The target is a DUF3558 domain-containing protein from Lentzea, possibly a single domain of it: MRITLLAAAFLLAACTSEPEASPQAPAPQTTVEQPPGKGPNCANANSSVVGKALGLRLQGQQETVDKTVTTCTYVGSGMPVEVRFTTNATAASFAKGKPEKAKAIEGFHDEAYEATAGGAETAQHTVAARKGKTQIEVMSPAGVEPSKKLISDLFGRI

The starting binder is a nanobody: QVQLQESGGGLVQAGDSLRLSCTTSGSTSSIFAVGWFRQAPGEEREFGASITFFGLEDYADSVKGRFTISRDNAKNTVYLQMNSLKAEDTAVYYCAAYVRRPSGGMGYTRYWGQGTQVTVSS

Predicted structure:
Amino acid sequence: MRITLLAAAFLLAACTSEPEASPQAPAPQTTVEQPPGKGPNCANANSSVVGKALGLRLQGQQETVDKTVTTCTYVGSGMPVEVRFTTNATAASFAKGKPEKAKAIEGFHDEAYEATAGGAETAQHTVAARKGKTQIEVMSPAGVEPSKKLISDLFGRI
Amino acid sequence: QVQLQESGGGLVQAGDSLRLSCTTSGSTSSIFAVGWFRQAPGEEREFGASITFFGLEDYADSVKGRFTISRDNAKNTVYLQMNSLKAEDTAVYYCAAYVRRPSGGMGYTRYWGQGTQVTVSS
Repeated sequence: MRITLLAAAFLLAACTSEPEASPQAPAPQTTVEQPPGKGPNCANANSSVVGKALGLRLQGQQETVDKTVTTCTYVGSGMPVEVRFTTNATAASFAKGKPEKAKAIEGFHDEAYEATAGGAETAQHTVAARKGKTQIEVMSPAGVEPSKKLISDLFGRI
Repeated sequence: QVQLQESGGGLVQAGDSLRLSCTTSGSTSSIFAVGWFRQAPGEEREFGASITFFGLEDYADSVKGRFTISRDNAKNTVYLQMNSLKAEDTAVYYCAAYVRRPSGGMGYTRYWGQGTQVTVSS
């Protein structure tokens, strides 16, 4: 005859009864900002950082990476703004990329230039500088002095 | 080359709505943004709104909350929905296409449409 223990083993349901929640749709991600890692990325040049440095209301950013070139594109104030990082820059490659009408900026990192294009209502300023193997270029309506300040800050962040 | 054609302008009353369209044609593959600008008589052309190819929107403070920009990439068309129009919105409205340089360098060329008149009477 089997002693089938009708086992009062029903006590296992004690107290750990967390209701099994249905899988919930992911909440909209409220992003907690984390410090960006070192290196040439658009997180180090986000729209808030760049906008503040240039005195522009910038929104959104789009990152495009092509080998050693990272380009950040922003929108705001009716004109696109761009920041570009190059990590294999040399004096030769910097000189080759310089527009013919560029004006040198003396005493700014290893070498630098500015170039201006467009009319009064659409003027664009490009400021570029090299420090070691890193090149940073800024194109914006903001002019040369804000762009220089941004470039120096960005060199410190990457 | 890029060509732009605006349409949808006209005469409306204050409080009315109007939708403008900007259709782009030609070498459109390098367009990364389209914007709407406006120019009232005797004034400088001012920014209204813009949208990138990937849908990032920007608005001037004077139109924020009343104007909505959108795009239909399949039709190469950008729309400006203008609600709660005011007399101050009376202007010629221009669309502009922002085209990347072909060499991959920094910068852009901005192509303009011919404009469409919007008149808001009180």

The site is a set of target strands and their loops. The target's Ser77 and Gly78 lie against the binder's framework, Gly60 and Gln62 face CDR2, and Pro80, Glu82, Arg84 and Met139 meet CDR3. Numbering runs sequentially along each chain, without an antibody scheme, and every replacement is in the binder. All structures and binding effects are computed predictions, not measurements.

The first variant has serine in place of Glu57 and histidine in place of Tyr108. The predicted effect is negative. Tyr108 rests against the target's Pro80, Gln124 and Met139. Histidine adds a hydrogen bond to Glu82 but lets go of Pro80, perhaps a poor trade on a partly nonpolar patch. Position 57 is peripheral with either residue.

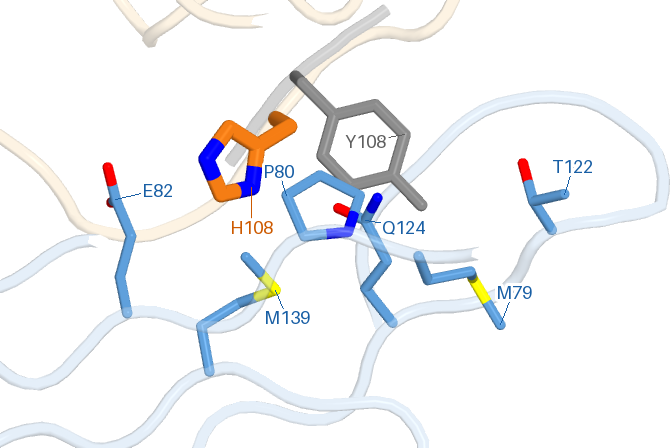
Histidine in place of Tyr108 near the target's Pro80, Glu82 and Met139, with the old side chain gray, the new one orange and target residues blue. In every panel, a dashed line is a polar contact in that particular model; the description keeps to bonds found in a majority of the models.

Histidine in place of Asp58 and tryptophan in place of Tyr98 have a strongly negative predicted effect. The original residues hydrogen-bond to the target's backbone at Ser77 and Gly78, respectively. Bulkier rings may not reproduce that geometry, but the variant yields no reliable complex to inspect.

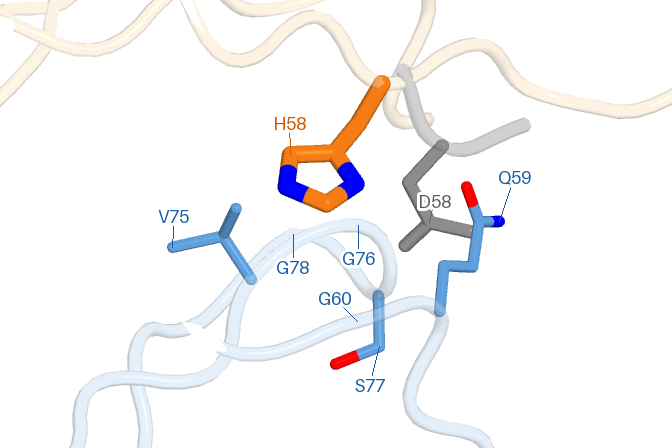
Histidine in place of Asp58, by the target's Gly76, Ser77 and Gly78.

With tryptophan in place of Phe32, alanine in place of Gly107 and arginine in place of Tyr108, the predicted effect is negative. The binder's placement becomes uncertain. Both original rings touch the target's Pro80, so this variant disturbs its nonpolar cover from both sides.

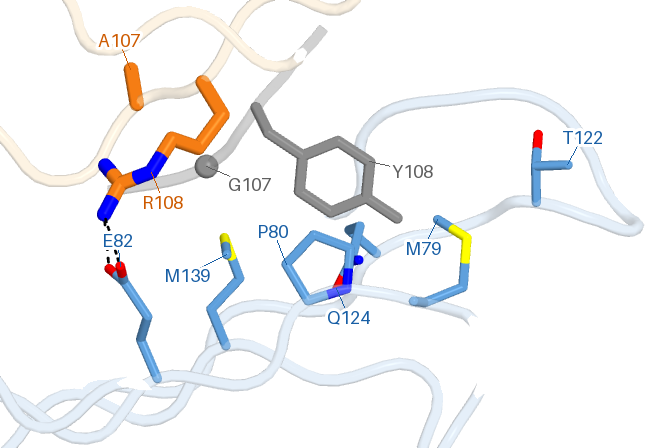
Arginine in place of Tyr108 and alanine in place of Gly107, near the target's Pro80, Glu82 and Met139.

Next come alanine in place of Gly104 and glycine in place of Tyr108, and the predicted effect is strongly negative. No dependable arrangement emerges. Glycine at 108 leaves no side chain to cover the target's Pro80 and Met139, while alanine may constrain the backbone through which Gly104 bonds to the target's Arg84.

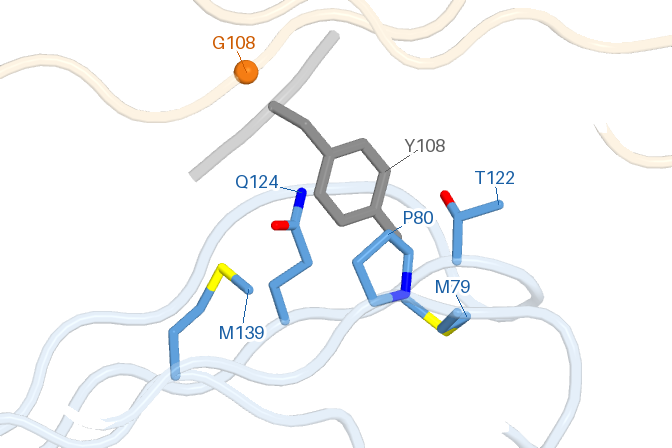
Glycine in place of Tyr108, laid onto the earlier pose beside the target's Pro80, Gln124 and Met139.

Phenylalanine in place of Leu56, asparagine in place of Asp58 and serine in place of Tyr98 give a large negative predicted effect. The new contacts cannot be trusted. Asparagine removes the charge facing the target's Ser77 backbone, and serine is probably too short to reach Gly78 and Pro80 as tyrosine does.

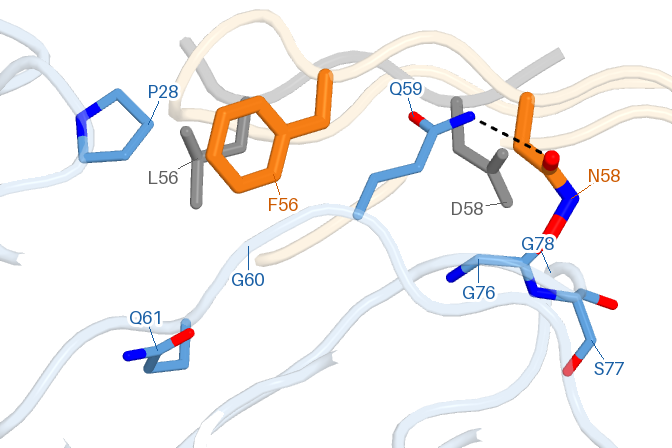
Asparagine in place of Asp58 and phenylalanine in place of Leu56, near the target's Gln59, Gly60 and Ser77.

For valine in place of Leu56 and phenylalanine in place of Tyr108, the predicted effect is positive, and the variant becomes the running best. Phenylalanine keeps the target's Pro80 and Met139 and now meets Thr73 and Glu82, while the binder's Gly107 gains a backbone hydrogen bond to Glu82. Losing the hydroxyl may let the ring settle more snugly. Valine could also contribute, adding the target's Gln59 to the contact with Gly60.

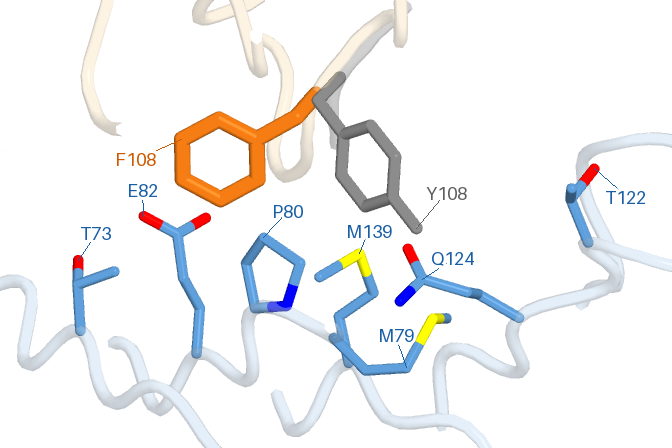
Phenylalanine in place of Tyr108, among the target's Thr73, Pro80, Glu82 and Met139.

A variant of this new running best takes histidine in place of Phe54, leucine in place of Arg100 and arginine in place of Gly104. Its predicted effect is strongly negative, and its position on the target is unresolved. Leucine can make neither Arg100's salt bridge to the target's Glu82 nor its hydrogen bond to Thr73. Arginine at 104 could also be repelled by the target's Arg84.

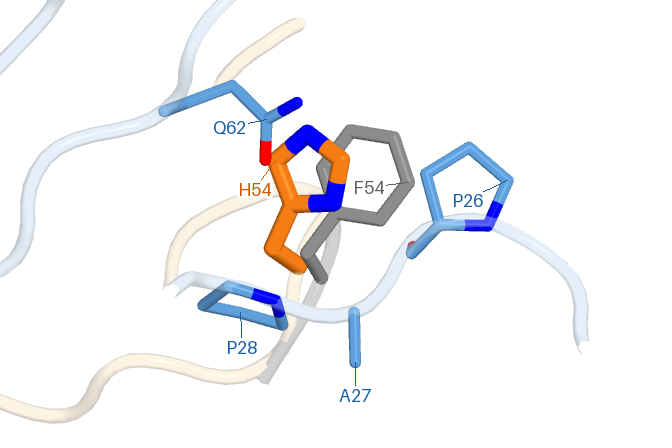
Histidine in place of Phe54, laid onto the earlier pose near the target's Pro28 and Gln62.

Histidine in place of Phe54 returns with glutamate in place of both Gly104 and Phe108. The predicted effect is strongly negative, with no credible complex. A carboxylate at 108 would replace a ring against the target's Pro80 and Met139 and sit near the like-charged Glu82, a plausible double penalty.

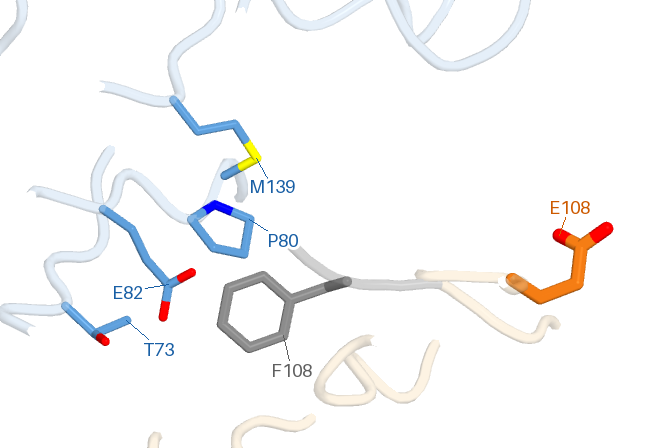
Glutamate in place of Phe108, laid onto the earlier pose by the target's Pro80, Glu82 and Met139.

Leucine in place of Phe32, tyrosine in place of both Gly55 and Asp58, and proline in place of Gly104 produce a negative predicted effect. The binder shifts. Tyr58 lies along the target's Val75 to Ser77 but lacks aspartate's hydrogen bonds to Gln59 and Ser77. Proline, which has no backbone NH, loses the bond to the target's Arg84. Leu32 exchanges the target's Thr73 and Val75 for Pro80, and Tyr55 finds no lasting partner.

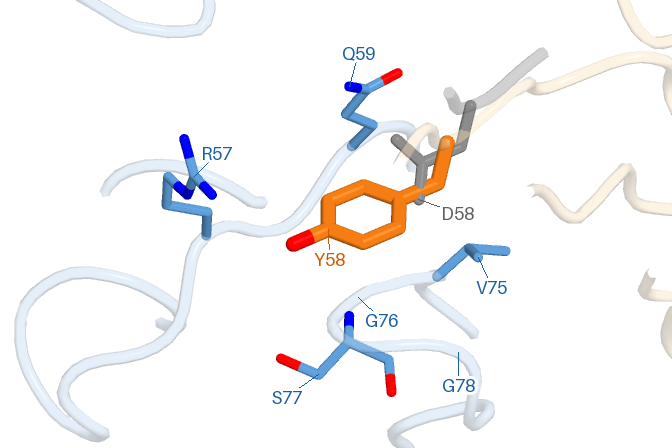
Tyrosine in place of Asp58, beside the target's Gln59, Val75, Gly76 and Ser77.

Another variant puts asparagine in place of both Phe53 and Phe54, isoleucine in place of Val56 and glutamate in place of Asp58. Here the predicted effect is positive, making this the running best. Both asparagines hydrogen-bond to the target's Gln62, which Phe54 merely leaned against, an amide being a natural partner for another amide. The longer glutamate leaves the target's Gln59 and bonds to the backbone of both Ser77 and Gly78. Ile56 only grazes the target, so the polar replacements are the likelier contributors.

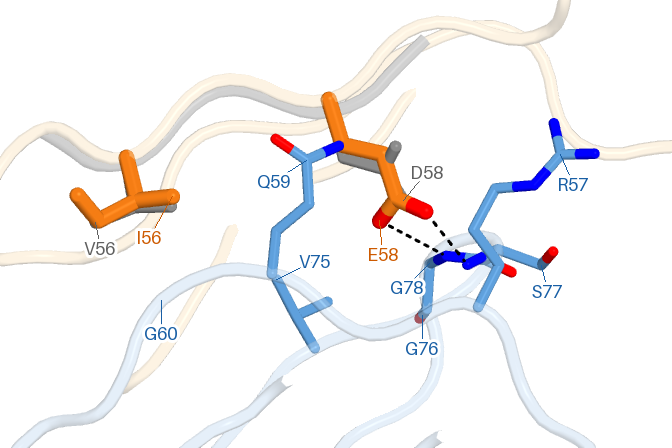
Glutamate in place of Asp58 and isoleucine in place of Val56, near the target's Gln59, Gly60, Ser77 and Gly78.

The predicted effect of proline in place of Glu57 and arginine in place of Met106 is negative. Methionine stretches across the target's Glu82, Arg84, Glu137 and Met139. Arginine gains a salt bridge to Glu137 and hydrogen bonds to the target's Gly97 and Tyr113, but brings a positive charge close to Arg84. The binder's Glu58 also loses its bonds to the target's backbone, possibly because the neighbouring proline alters the chain.

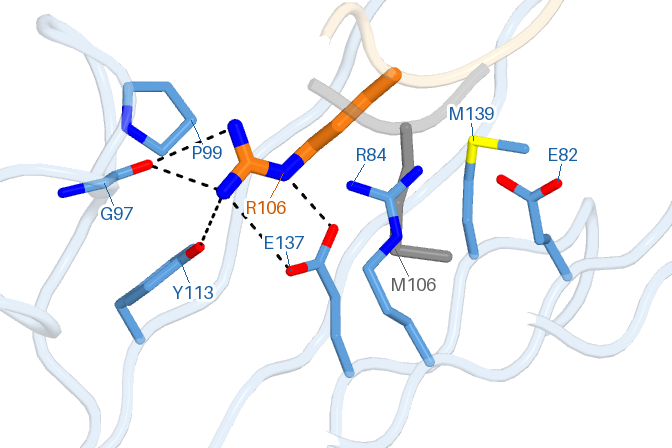
Arginine in place of Met106, among the target's Arg84, Gly97, Tyr113 and Glu137.

Valine in place of Ala33, threonine in place of Glu57 and histidine in place of Arg110 have a positive predicted effect, and all are carried into the running best. Val33 brushes the target's Val75 and Gly78, Thr57 stays marginal, and His110 retains the contact with the target's Thr122. Some contacts elsewhere disappear, so the interface does not readily explain the gain.

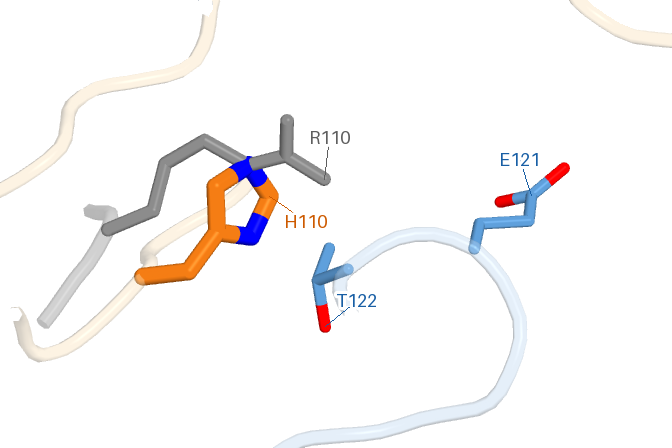
Histidine in place of Arg110, beside the target's Glu121 and Thr122.

With serine in place of Thr52, tyrosine in place of Glu58 and glutamate in place of Met106, the predicted effect is strongly negative. The binder moves. Serine, lacking threonine's methyl group, loosens the contact with the target's Val75, and tyrosine bonds to the target's Arg57 backbone instead of Ser77 and Gly78. Glu106 abandons methionine's site, perhaps repelled by the target's Glu82 and Glu137.

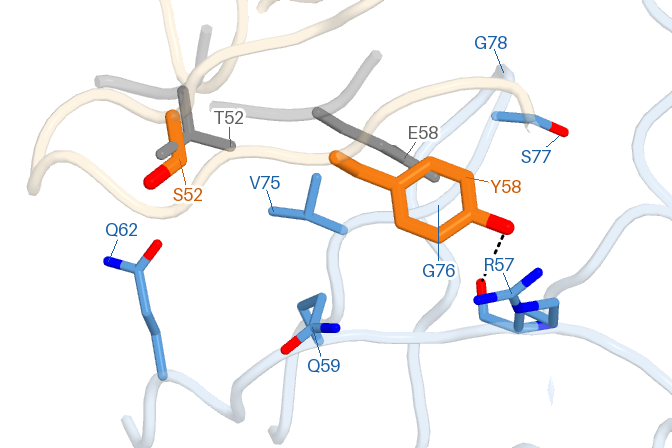
Tyrosine in place of Glu58 and serine in place of Thr52, near the target's Arg57, Val75 and Ser77.

Tryptophan in place of Val33, with tyrosine in place of both Thr57 and Gly105, has a large negative predicted effect. Each ring finds target surface: Trp33 at Met79 and Pro80, Tyr57 at Ala25 and Pro26, and Tyr105 at Gly97. Yet the binder is displaced, and its Phe47, Thr52 and Met106 each lose an established contact. The added bulk apparently does not fit the original arrangement.

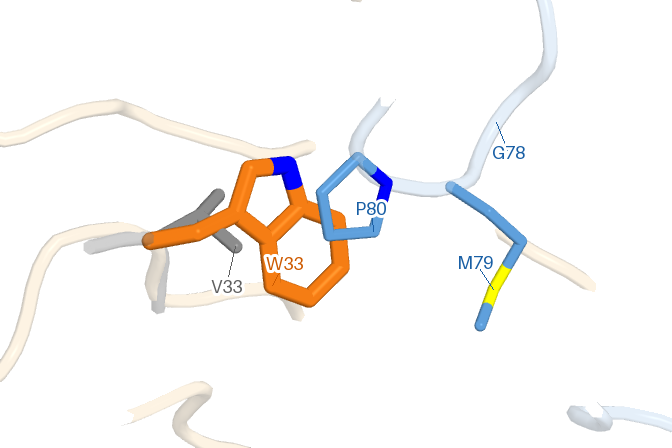
Tryptophan in place of Val33 by the target's Gly78, Met79 and Pro80, with the old binder laid onto the new pose.

The predicted effect is strongly negative for proline in place of Phe32, glycine in place of Tyr98 and tryptophan in place of Arg101. No trustworthy complex forms. Phe32 spans the target's Thr73 to Val75 and Pro80, and Tyr98 covers Met79 and Pro80. Removing both rings probably strips away central packing that a tryptophan at the margin cannot replace.

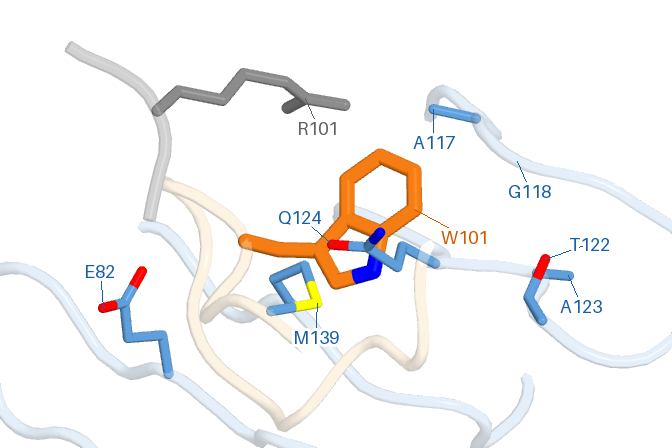
Tryptophan in place of Arg101, laid onto the earlier pose near the target's Ala117 and Gln124.

Aspartate in place of Glu58 and glutamate in place of His110 give a negative predicted effect. The shorter aspartate turns to the target's Gln59 and gives up the backbone of Ser77 and Gly78, which suggests that reach matters as well as charge. Glu110 hydrogen-bonds to the target's Thr122, but may be unwelcome so near Glu121.

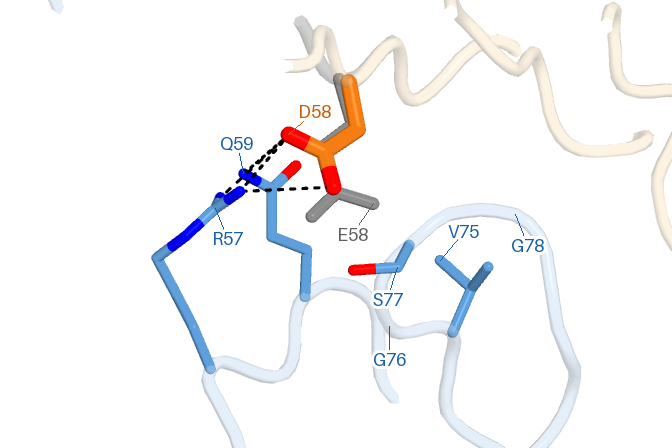
Aspartate in place of Glu58, near the target's Gln59, Ser77 and Gly78.

The best design overall is the variant that introduced Val33, Thr57 and His110, and it also carries Asn53, Asn54, Ile56, Glu58 and Phe108. It is predicted to bind far better than the start, with a confidently modelled interface: QVQLQESGGGLVQAGDSLRLSCTTSGSTSSIFVVGWFRQAPGEEREFGASITNNGITEYADSVKGRFTISRDNAKNTVYLQMNSLKAEDTAVYYCAAYVRRPSGGMGFTHYWGQGTQVTVSS

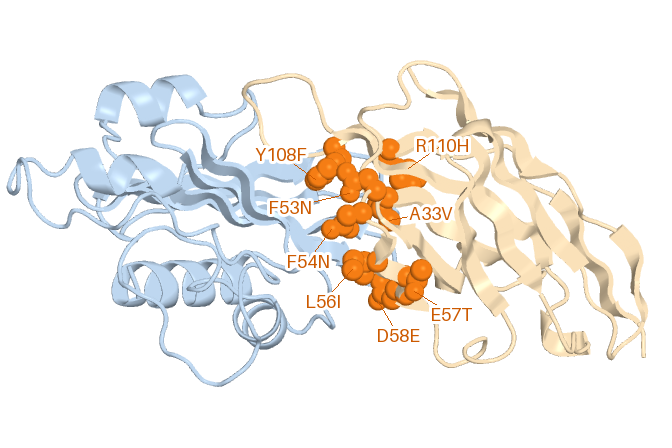
The whole final complex, with the target pale blue, the binder pale orange and the side chains that differ from the start as orange spheres.

Because replacements came in groups, preferences at single positions are inferences. The predictions favor aromatic cover around the target's Pro80, supplied by the binder's Phe32, Tyr98 and Phe108. They favor a flexible, uncharged Met106 across the target's mixed charges, Arg100 paired with the target's Glu82, and glycine at 104 beside the target's Arg84. In CDR2 they favor asparagines at 53 and 54 for the target's Gln62, Thr52 against Val75, and a glutamate at 58 long enough to reach the Ser77 and Gly78 backbone. The framework completes the modelled interface, with Phe47 on that same loop, and Arg45 and Asp61 paired with the target's Glu121 and Arg57. The predictions disfavor charges at 106 or 108, rings at 58, loss of the central aromatics, and bulk that gains new contacts by displacing the binder.